# Binder Mutations Against a Beta-N-acetylhexosaminidase

The target is a beta-N-acetylhexosaminidase from Sphingobacteriaceae, and the sequence shown may be only one domain of it.

Target sequence: MGSSNKVEFTVLPRVLALSEIAWTQPEKKNWKNFSEQRAANQLAKLDQTNTFYRVPEVYGITDTTVYASEYTIRGLKPSVEGAKIYYTLDNYDPSELDLEYTGPVKITVPNSKERVFKAVVVTPSGKRSNYIRVNIINTKK

Starting binder, the first baseline: SSPLLNKIEKIIKMALSIASKQGDKEMMKIANFLLYIAKKTKSEEILFRIKRTAKIILERLRRMAQ

Every structure and outcome below is computed, not measured; the effects on binding are plausible, but they remain predictions.

## Trial 1: proline 3 to phenylalanine

Pro3 sits near the start of the binder's helix 1, where it makes only marginal contact with Leu99, a loop residue of the target. The mutation replaces a small, rigid side chain with a large aromatic one.

Following proline 3 to phenylalanine, the binder–target complex shows impaired predicted binding, and the starting design remains the baseline. The model does not settle on a reliable placement for this variant, so no new contacts can be read for Phe3. One possible reason is the loss of proline's rigid ring so near the start of the helix.

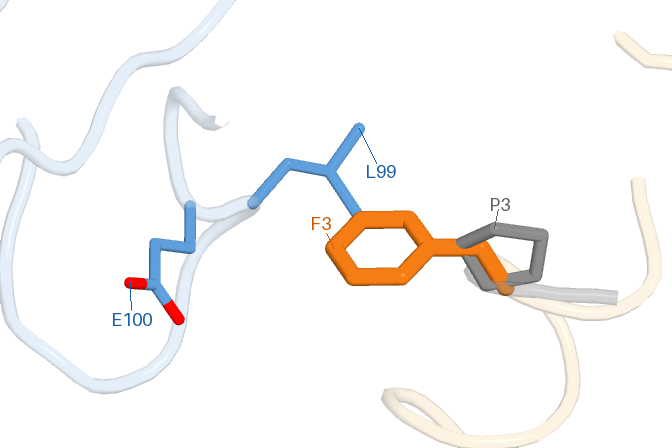
Close-up of proline 3 to phenylalanine, with the variant laid onto the earlier design's pose, the old side chain in gray, the new one in orange and target residues Leu99 and Glu100 in blue. Here and below, any dashes link polar atoms that lie close in one sampled model; only those that persist from model to model count as bonds in the text.

## Trial 2: leucine 4 to methionine

Leu4, the next residue along helix 1, also only grazes the target's Leu99 in the baseline. Methionine keeps the side chain hydrophobic but makes it longer and more flexible.

Relative to the baseline, leucine 4 to methionine is predicted to bind less well, and it is not carried forward. Here too the predicted pose is unreliable, which leaves the contacts of Met4 unknown. The extra flexibility of methionine may cost something at this spot, though the contacts cannot confirm it.

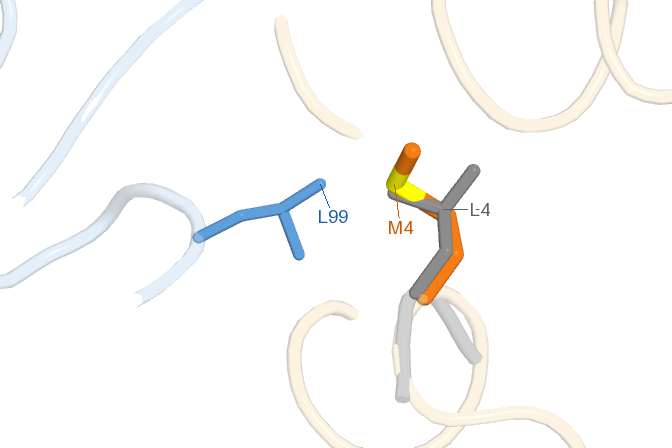
Close-up of leucine 4 to methionine, with the variant laid onto the earlier design's pose and target residue Leu99 drawn.

## Trial 3: glutamate 45 to aspartate and phenylalanine 48 to isoleucine

Both mutations fall in helix 3 of the binder. Glu45 has no lasting contact with the target, while Phe48 packs against the target's loop residues Leu89 and Leu99. The first mutation shortens an acidic side chain; the second trades an aromatic ring for a smaller, branched aliphatic group.

For the double mutant glutamate 45 to aspartate with phenylalanine 48 to isoleucine, target binding is predicted to be enhanced, and this design becomes the baseline. Asp45 now forms a salt bridge with the target's Arg115, and Ile48 packs on Asp90 instead of the two leucines. The new pairing of opposite charges is a likely contributor, but the mutations arrive together, so neither can be given the credit alone.

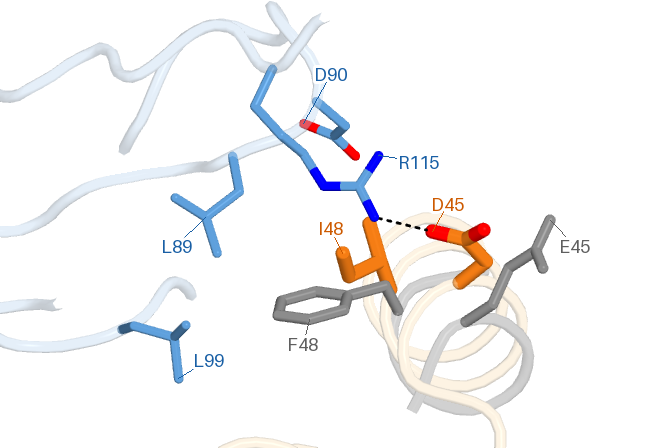
Close-up of phenylalanine 48 to isoleucine and glutamate 45 to aspartate, with target residues Leu89, Asp90, Leu99 and Arg115 drawn.

## Trial 4: glutamate 59 to tyrosine

Glu59 lies toward the end of helix 3 and packs against the target's Leu97. The mutation removes a negative charge and introduces a larger aromatic side chain.

Effect on predicted affinity, glutamate 59 to tyrosine: detrimental. The baseline stays as it is. Tyr59 keeps no steady contact with the target, so the packing on Leu97 is lost. The larger ring apparently does not fit against that leucine from this position.

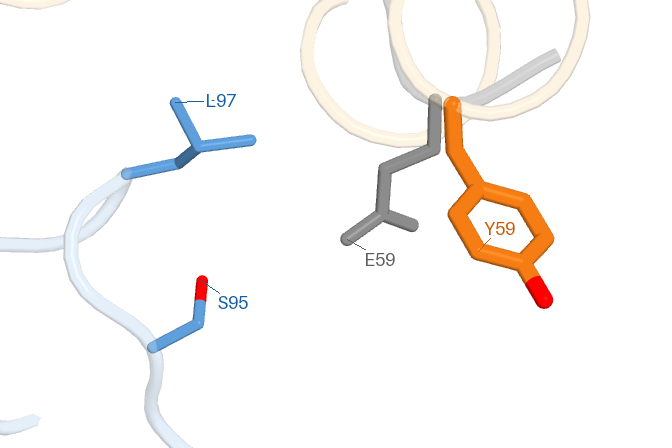
Close-up of glutamate 59 to tyrosine, with target residues Ser95 and Leu97 drawn.

## Trial 5: isoleucine 11 to leucine

Ile11 is in helix 1 and packs on Leu97 of the target. Leucine has the same size and the same hydrophobic character, but it branches at a different point.

Against the baseline, isoleucine 11 to leucine is predicted to leave the binder a better binder, and the mutation is carried forward. Leu11 packs on Leu97 just as its predecessor does, while the binder's Lys7 loses a hydrogen bond to the backbone of the target's Glu96. The listed contacts therefore do not explain the gain; the different side-chain shape may simply suit Leu97 better.

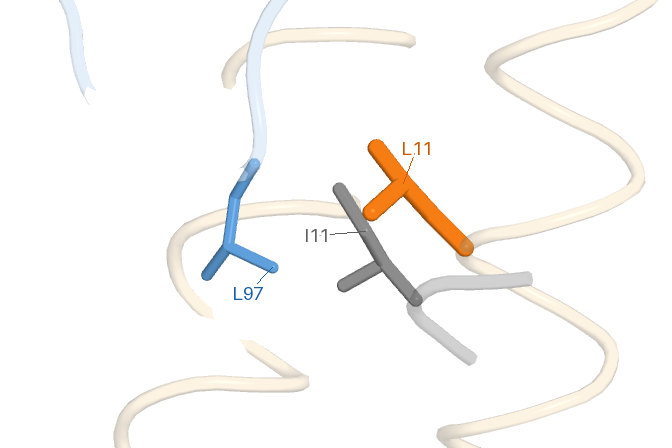
Close-up of isoleucine 11 to leucine, with target residue Leu97 drawn.

## Trial 6: isoleucine 30 to arginine

Ile30 belongs to helix 2 and has no steady contact with the target in the baseline. Arginine replaces its hydrophobic side chain with a long, positively charged one.

The isoleucine 30 to arginine variant's affinity for the target is estimated to be far lower than that of the baseline, which is retained. The binder adopts a different pose, in which Arg30 packs on the target's Tyr86 and its side chain hydrogen-bonds to the backbone of Glu96 and Asp98. These contacts look attractive in isolation, but they probably come at the expense of the earlier arrangement.

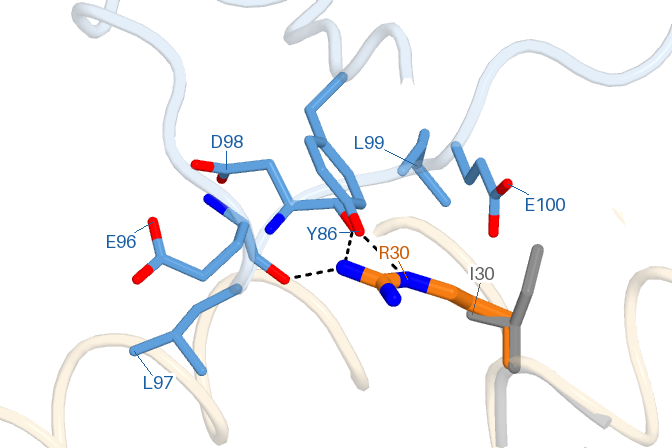
Close-up of isoleucine 30 to arginine, with the old binder laid onto the new pose and target residues Tyr86, Glu96, Leu97, Asp98, Leu99 and Glu100 drawn.

## Trial 7: leucine 58 to tyrosine

Leu58 is in helix 3, directly before Glu59, and it too packs on the target's Leu97. The mutation puts a larger aromatic side chain in its place.

Following leucine 58 to tyrosine, the binder–target complex shows improved predicted binding, and the variant becomes the baseline. Tyr58 still packs on Leu97. Its broader ring may cover that leucine more fully than the aliphatic side chain does.

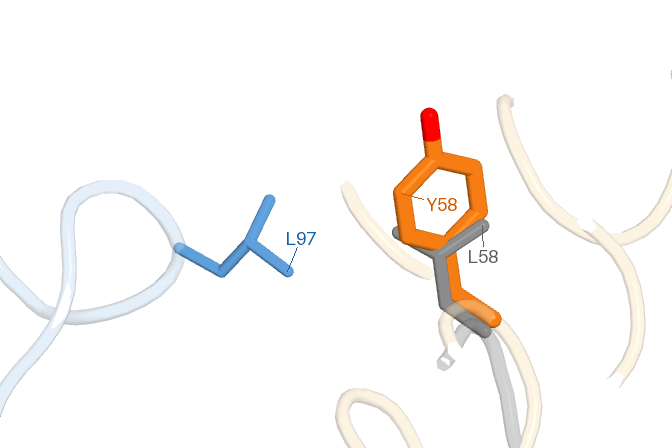
Close-up of leucine 58 to tyrosine, with target residue Leu97 drawn.

## Trial 8: isoleucine 12 to threonine and serine 17 to aspartate

Both residues are in helix 1, and neither Ile12 nor Ser17 holds a steady contact with the target. One mutation makes a hydrophobic side chain polar; the other adds a negative charge.

Relative to the baseline, isoleucine 12 to threonine with serine 17 to aspartate is predicted to bind about equally well, and the pair is not carried forward. Thr12 and Asp17 remain without steady target contacts, which fits the small effect.

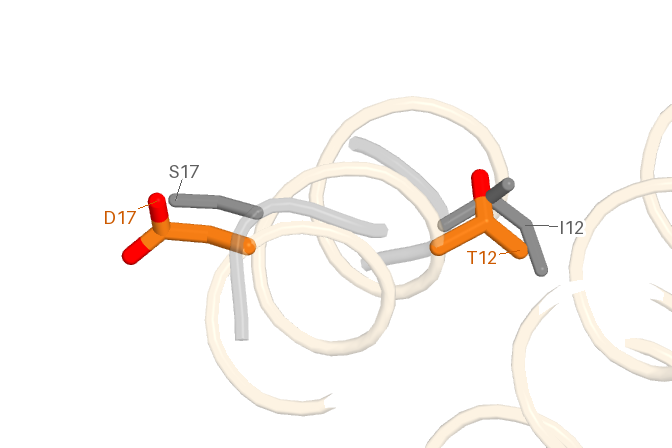
Close-up of isoleucine 12 to threonine and serine 17 to aspartate, with no target residue close enough to be drawn.

## Trial 9: serine 17 to aspartate and lysine 42 to aspartate

Serine 17 to aspartate appears again, now alongside a mutation in the loop before helix 3. Neither Ser17 nor Lys42 has a steady contact with the target. At position 42 the mutation reverses the charge from positive to negative.

For the mutant serine 17 to aspartate with lysine 42 to aspartate, target binding is predicted to be largely preserved, and the baseline does not change. Neither new aspartate gains a lasting target contact, so the added negative charge probably lies too far from the interface to matter much.

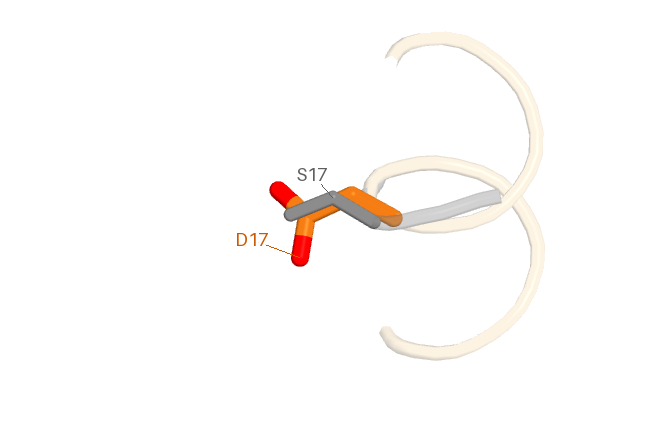
Close-up of serine 17 to aspartate, with no target residue close enough to be drawn.

## Trial 10: aspartate 45 to alanine

In the current baseline, Asp45 of helix 3 forms salt bridges with two positively charged target residues, Lys113 and Arg115. Alanine removes both the charge and most of the side chain.

Effect on predicted affinity, aspartate 45 to alanine: strongly detrimental. Asp45 stays. The model gives no trustworthy pose for the variant, so its contacts cannot be compared. The lost charge is the likely reason, since alanine can form no salt bridge.

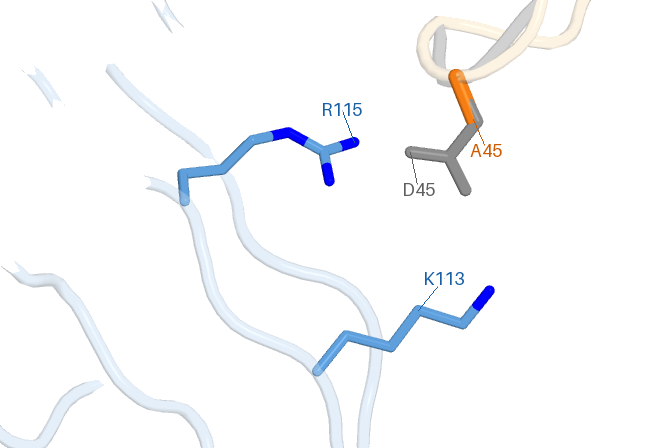
Close-up of aspartate 45 to alanine, with the variant laid onto the earlier design's pose and target residues Lys113 and Arg115 drawn.

## Trial 11: leucine 4 to glutamine

Leu4 now packs properly on the target's Leu99, a firmer contact than in the starting design. Glutamine replaces this hydrophobic side chain with a polar one.

Against the baseline, leucine 4 to glutamine is predicted to leave the binder a much poorer binder, and it is set aside. The placement of the variant is again uncertain. A polar side chain is probably a poor partner for the hydrophobic Leu99.

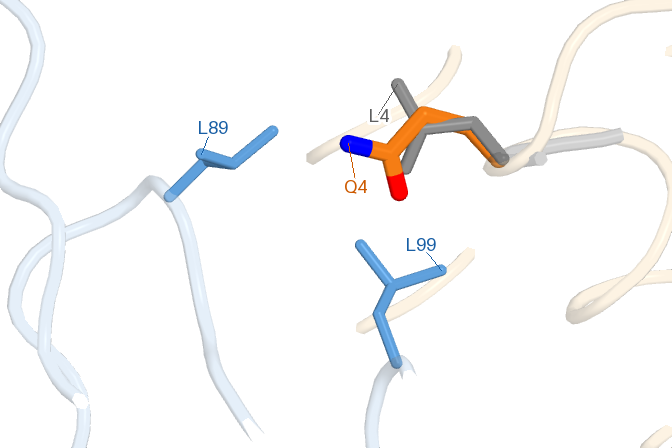
Close-up of leucine 4 to glutamine, with the variant laid onto the earlier design's pose and target residues Leu89 and Leu99 drawn.

## Trial 12: leucine 11 to isoleucine and aspartate 45 to glutamine

The first mutation restores the original residue at position 11 in helix 1, where Leu11 packs on the target's Leu97. The second, in helix 3, replaces the acid that bridges to Lys113 and Arg115 with a neutral, polar side chain.

The affinity of the leucine 11 to isoleucine, aspartate 45 to glutamine variant for the target is estimated to be far lower than that of the baseline, which stands. No dependable pose emerges. Glutamine carries no charge to pair with the two basic residues, which may account for part of the loss, but the trial does not separate the two mutations.

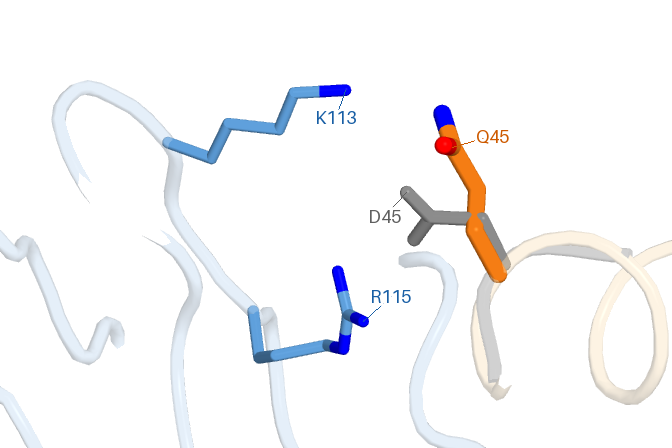
Close-up of aspartate 45 to glutamine, with the variant laid onto the earlier design's pose and target residues Lys113 and Arg115 drawn.

## Trial 13: glutamate 9 to lysine and arginine 49 to alanine

Glu9 in helix 1 and Arg49 in helix 3 both lack steady contacts with the target. The first mutation reverses a charge, and the second removes one.

Following glutamate 9 to lysine and arginine 49 to alanine, the binder–target complex shows nearly unchanged predicted binding, and the baseline is kept. Lys9 and Ala49 make no steady target contacts either, consistent with positions that lie off the interface.

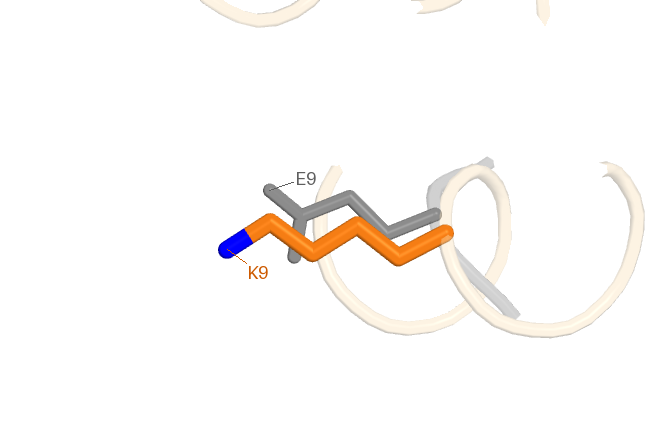
Close-up of glutamate 9 to lysine, with no target residue close enough to be drawn.

## Trial 14: glutamate 44 to tryptophan

Glu44, beside Asp45 in helix 3, forms a salt bridge with the target's Arg115 in the baseline. Tryptophan exchanges the negative charge for a large aromatic side chain.

Relative to the baseline, glutamate 44 to tryptophan is predicted to bind less well, and it is rejected. Trp44 packs on the target's Leu89, Ile107 and Arg115, yet Asp45 loses its salt bridge with Lys113 and Ile48 no longer packs on Arg115. The new packing apparently does not make up for the lost charge pairs.

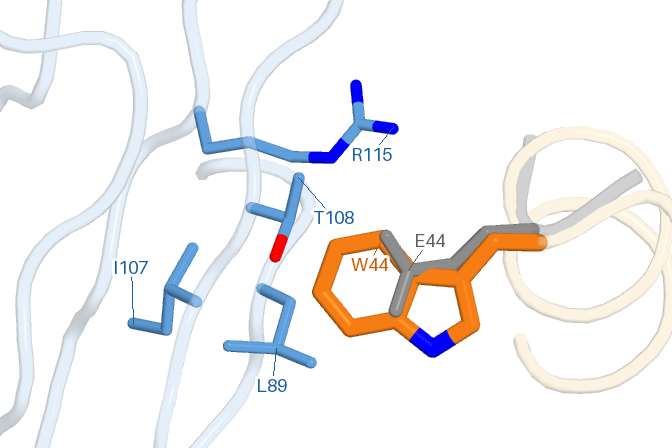
Close-up of glutamate 44 to tryptophan, with target residues Leu89, Ile107, Thr108 and Arg115 drawn.

## Trial 15: leucine 11 to methionine

Leu11 packs on the target's Leu97. Methionine is also hydrophobic, but it is unbranched and more flexible.

For the mutant leucine 11 to methionine, target binding is predicted to be greatly diminished, so Leu11 remains. The variant's pose cannot be relied on, and its contacts stay unknown. Hydrophobicity alone seems not to be enough here; the shape of the side chain may matter as well.

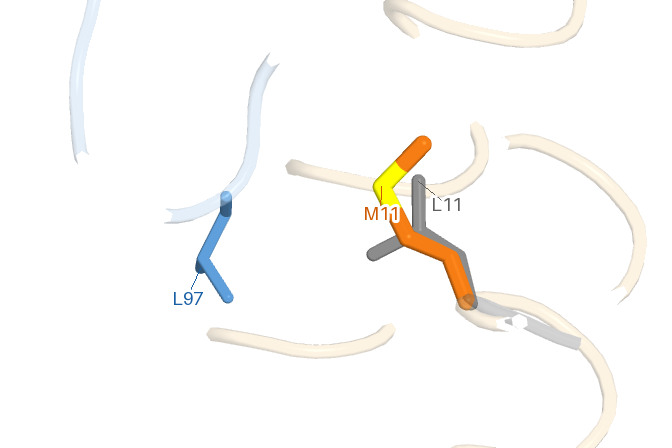
Close-up of leucine 11 to methionine, with the variant laid onto the earlier design's pose and target residue Leu97 drawn.

## Trial 16: proline 3 to isoleucine

Pro3 still makes only a light contact with the target's Leu99. Isoleucine is a bulkier, branched hydrophobic residue without proline's rigid ring.

Effect on predicted affinity, proline 3 to isoleucine: strongly detrimental. The baseline is unchanged. The model again fails to commit to one pose, so the contacts offer no explanation. Losing the rigid ring may again be part of the cost.

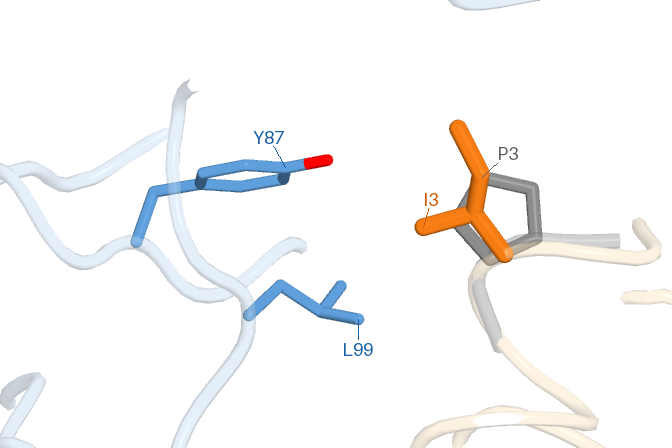
Close-up of proline 3 to isoleucine, with the variant laid onto the earlier design's pose and target residues Tyr87 and Leu99 drawn.

## Trial 17: proline 3 to valine

The same position, with its slight contact to Leu99, now receives valine, a smaller branched side chain than isoleucine.

Against the baseline, proline 3 to valine is predicted to leave the binder a much poorer binder, and Pro3 is retained. Val3 only brushes the target's Tyr87 and Leu99, the pose shifts, and Glu44 loses its salt bridge with Arg115. That lost charge pair is a plausible part of the cost.

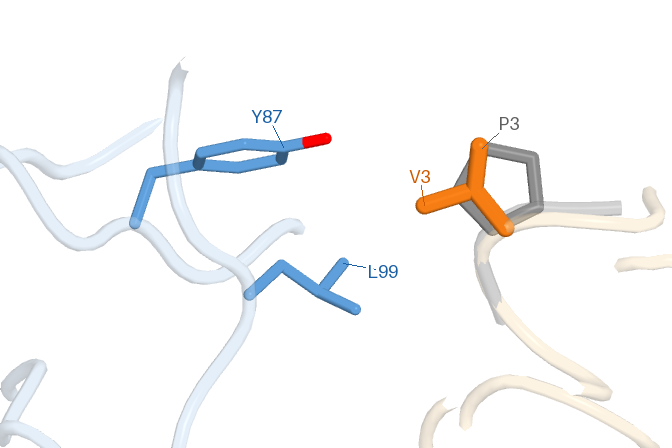
Close-up of proline 3 to valine, with target residues Tyr87 and Leu99 drawn.

## The best design

The best design is the one reached with leucine 58 to tyrosine. It also carries isoleucine 11 to leucine, glutamate 45 to aspartate and phenylalanine 48 to isoleucine, and it is predicted to bind far better than the starting design.

Final binder: SSPLLNKIEKLIKMALSIASKQGDKEMMKIANFLLYIAKKTKSEDILIRIKRTAKIIYERLRRMAQ

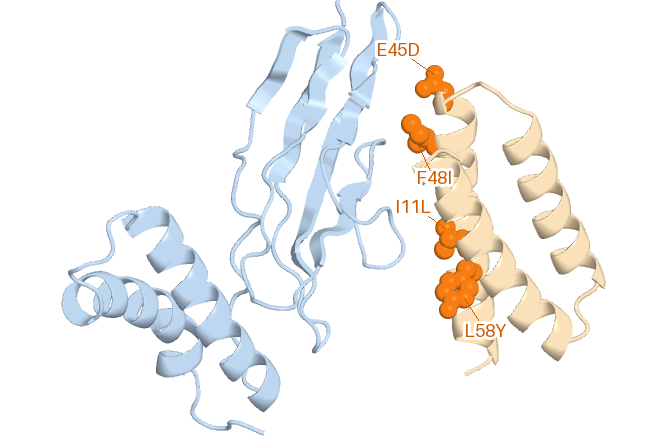
The whole final complex, with the target in pale blue, the binder in pale orange and the side chains that differ from the start shown as orange spheres.

## What this target wants from a binder

The predictions favor a binder that meets the target with helices 1 and 3. On helix 1, leucines at positions 4 and 11 cover the target's Leu99 and Leu97. Methionine is predicted to be worse at both positions, as is glutamine at position 4. Isoleucine at position 11 is also less favored than leucine. Position 3 is best left as proline, since phenylalanine, isoleucine and valine are all predicted to be worse there.

On helix 3, the basic patch of Lys113 and Arg115 favors acidic side chains at positions 44 and 45. Alanine at 45 and tryptophan at 44 are both predicted to be costly. Aspartate at 45 and isoleucine at 48 arrive together, so their separate shares in that predicted gain remain open. Near Leu97, tyrosine is favored at position 58 but not at the neighboring position 59, where glutamate is predicted to do better.

Lys7, Lys51 and Lys55 suit the region around the target's Asp98, where Lys51 and Lys55 form salt bridges and Lys7 hydrogen-bonds to the backbone. Arg52 packs on Tyr92. None of these four is tested by mutation, so their importance is inferred from contacts alone.

The main things to avoid are uncharged side chains facing the basic patch, a polar side chain against Leu99, and new contacts that pull the binder into another pose, as arginine at position 30 does. The paired mutations at positions 9, 12, 17, 42 and 49, away from the interface, change little in the predictions.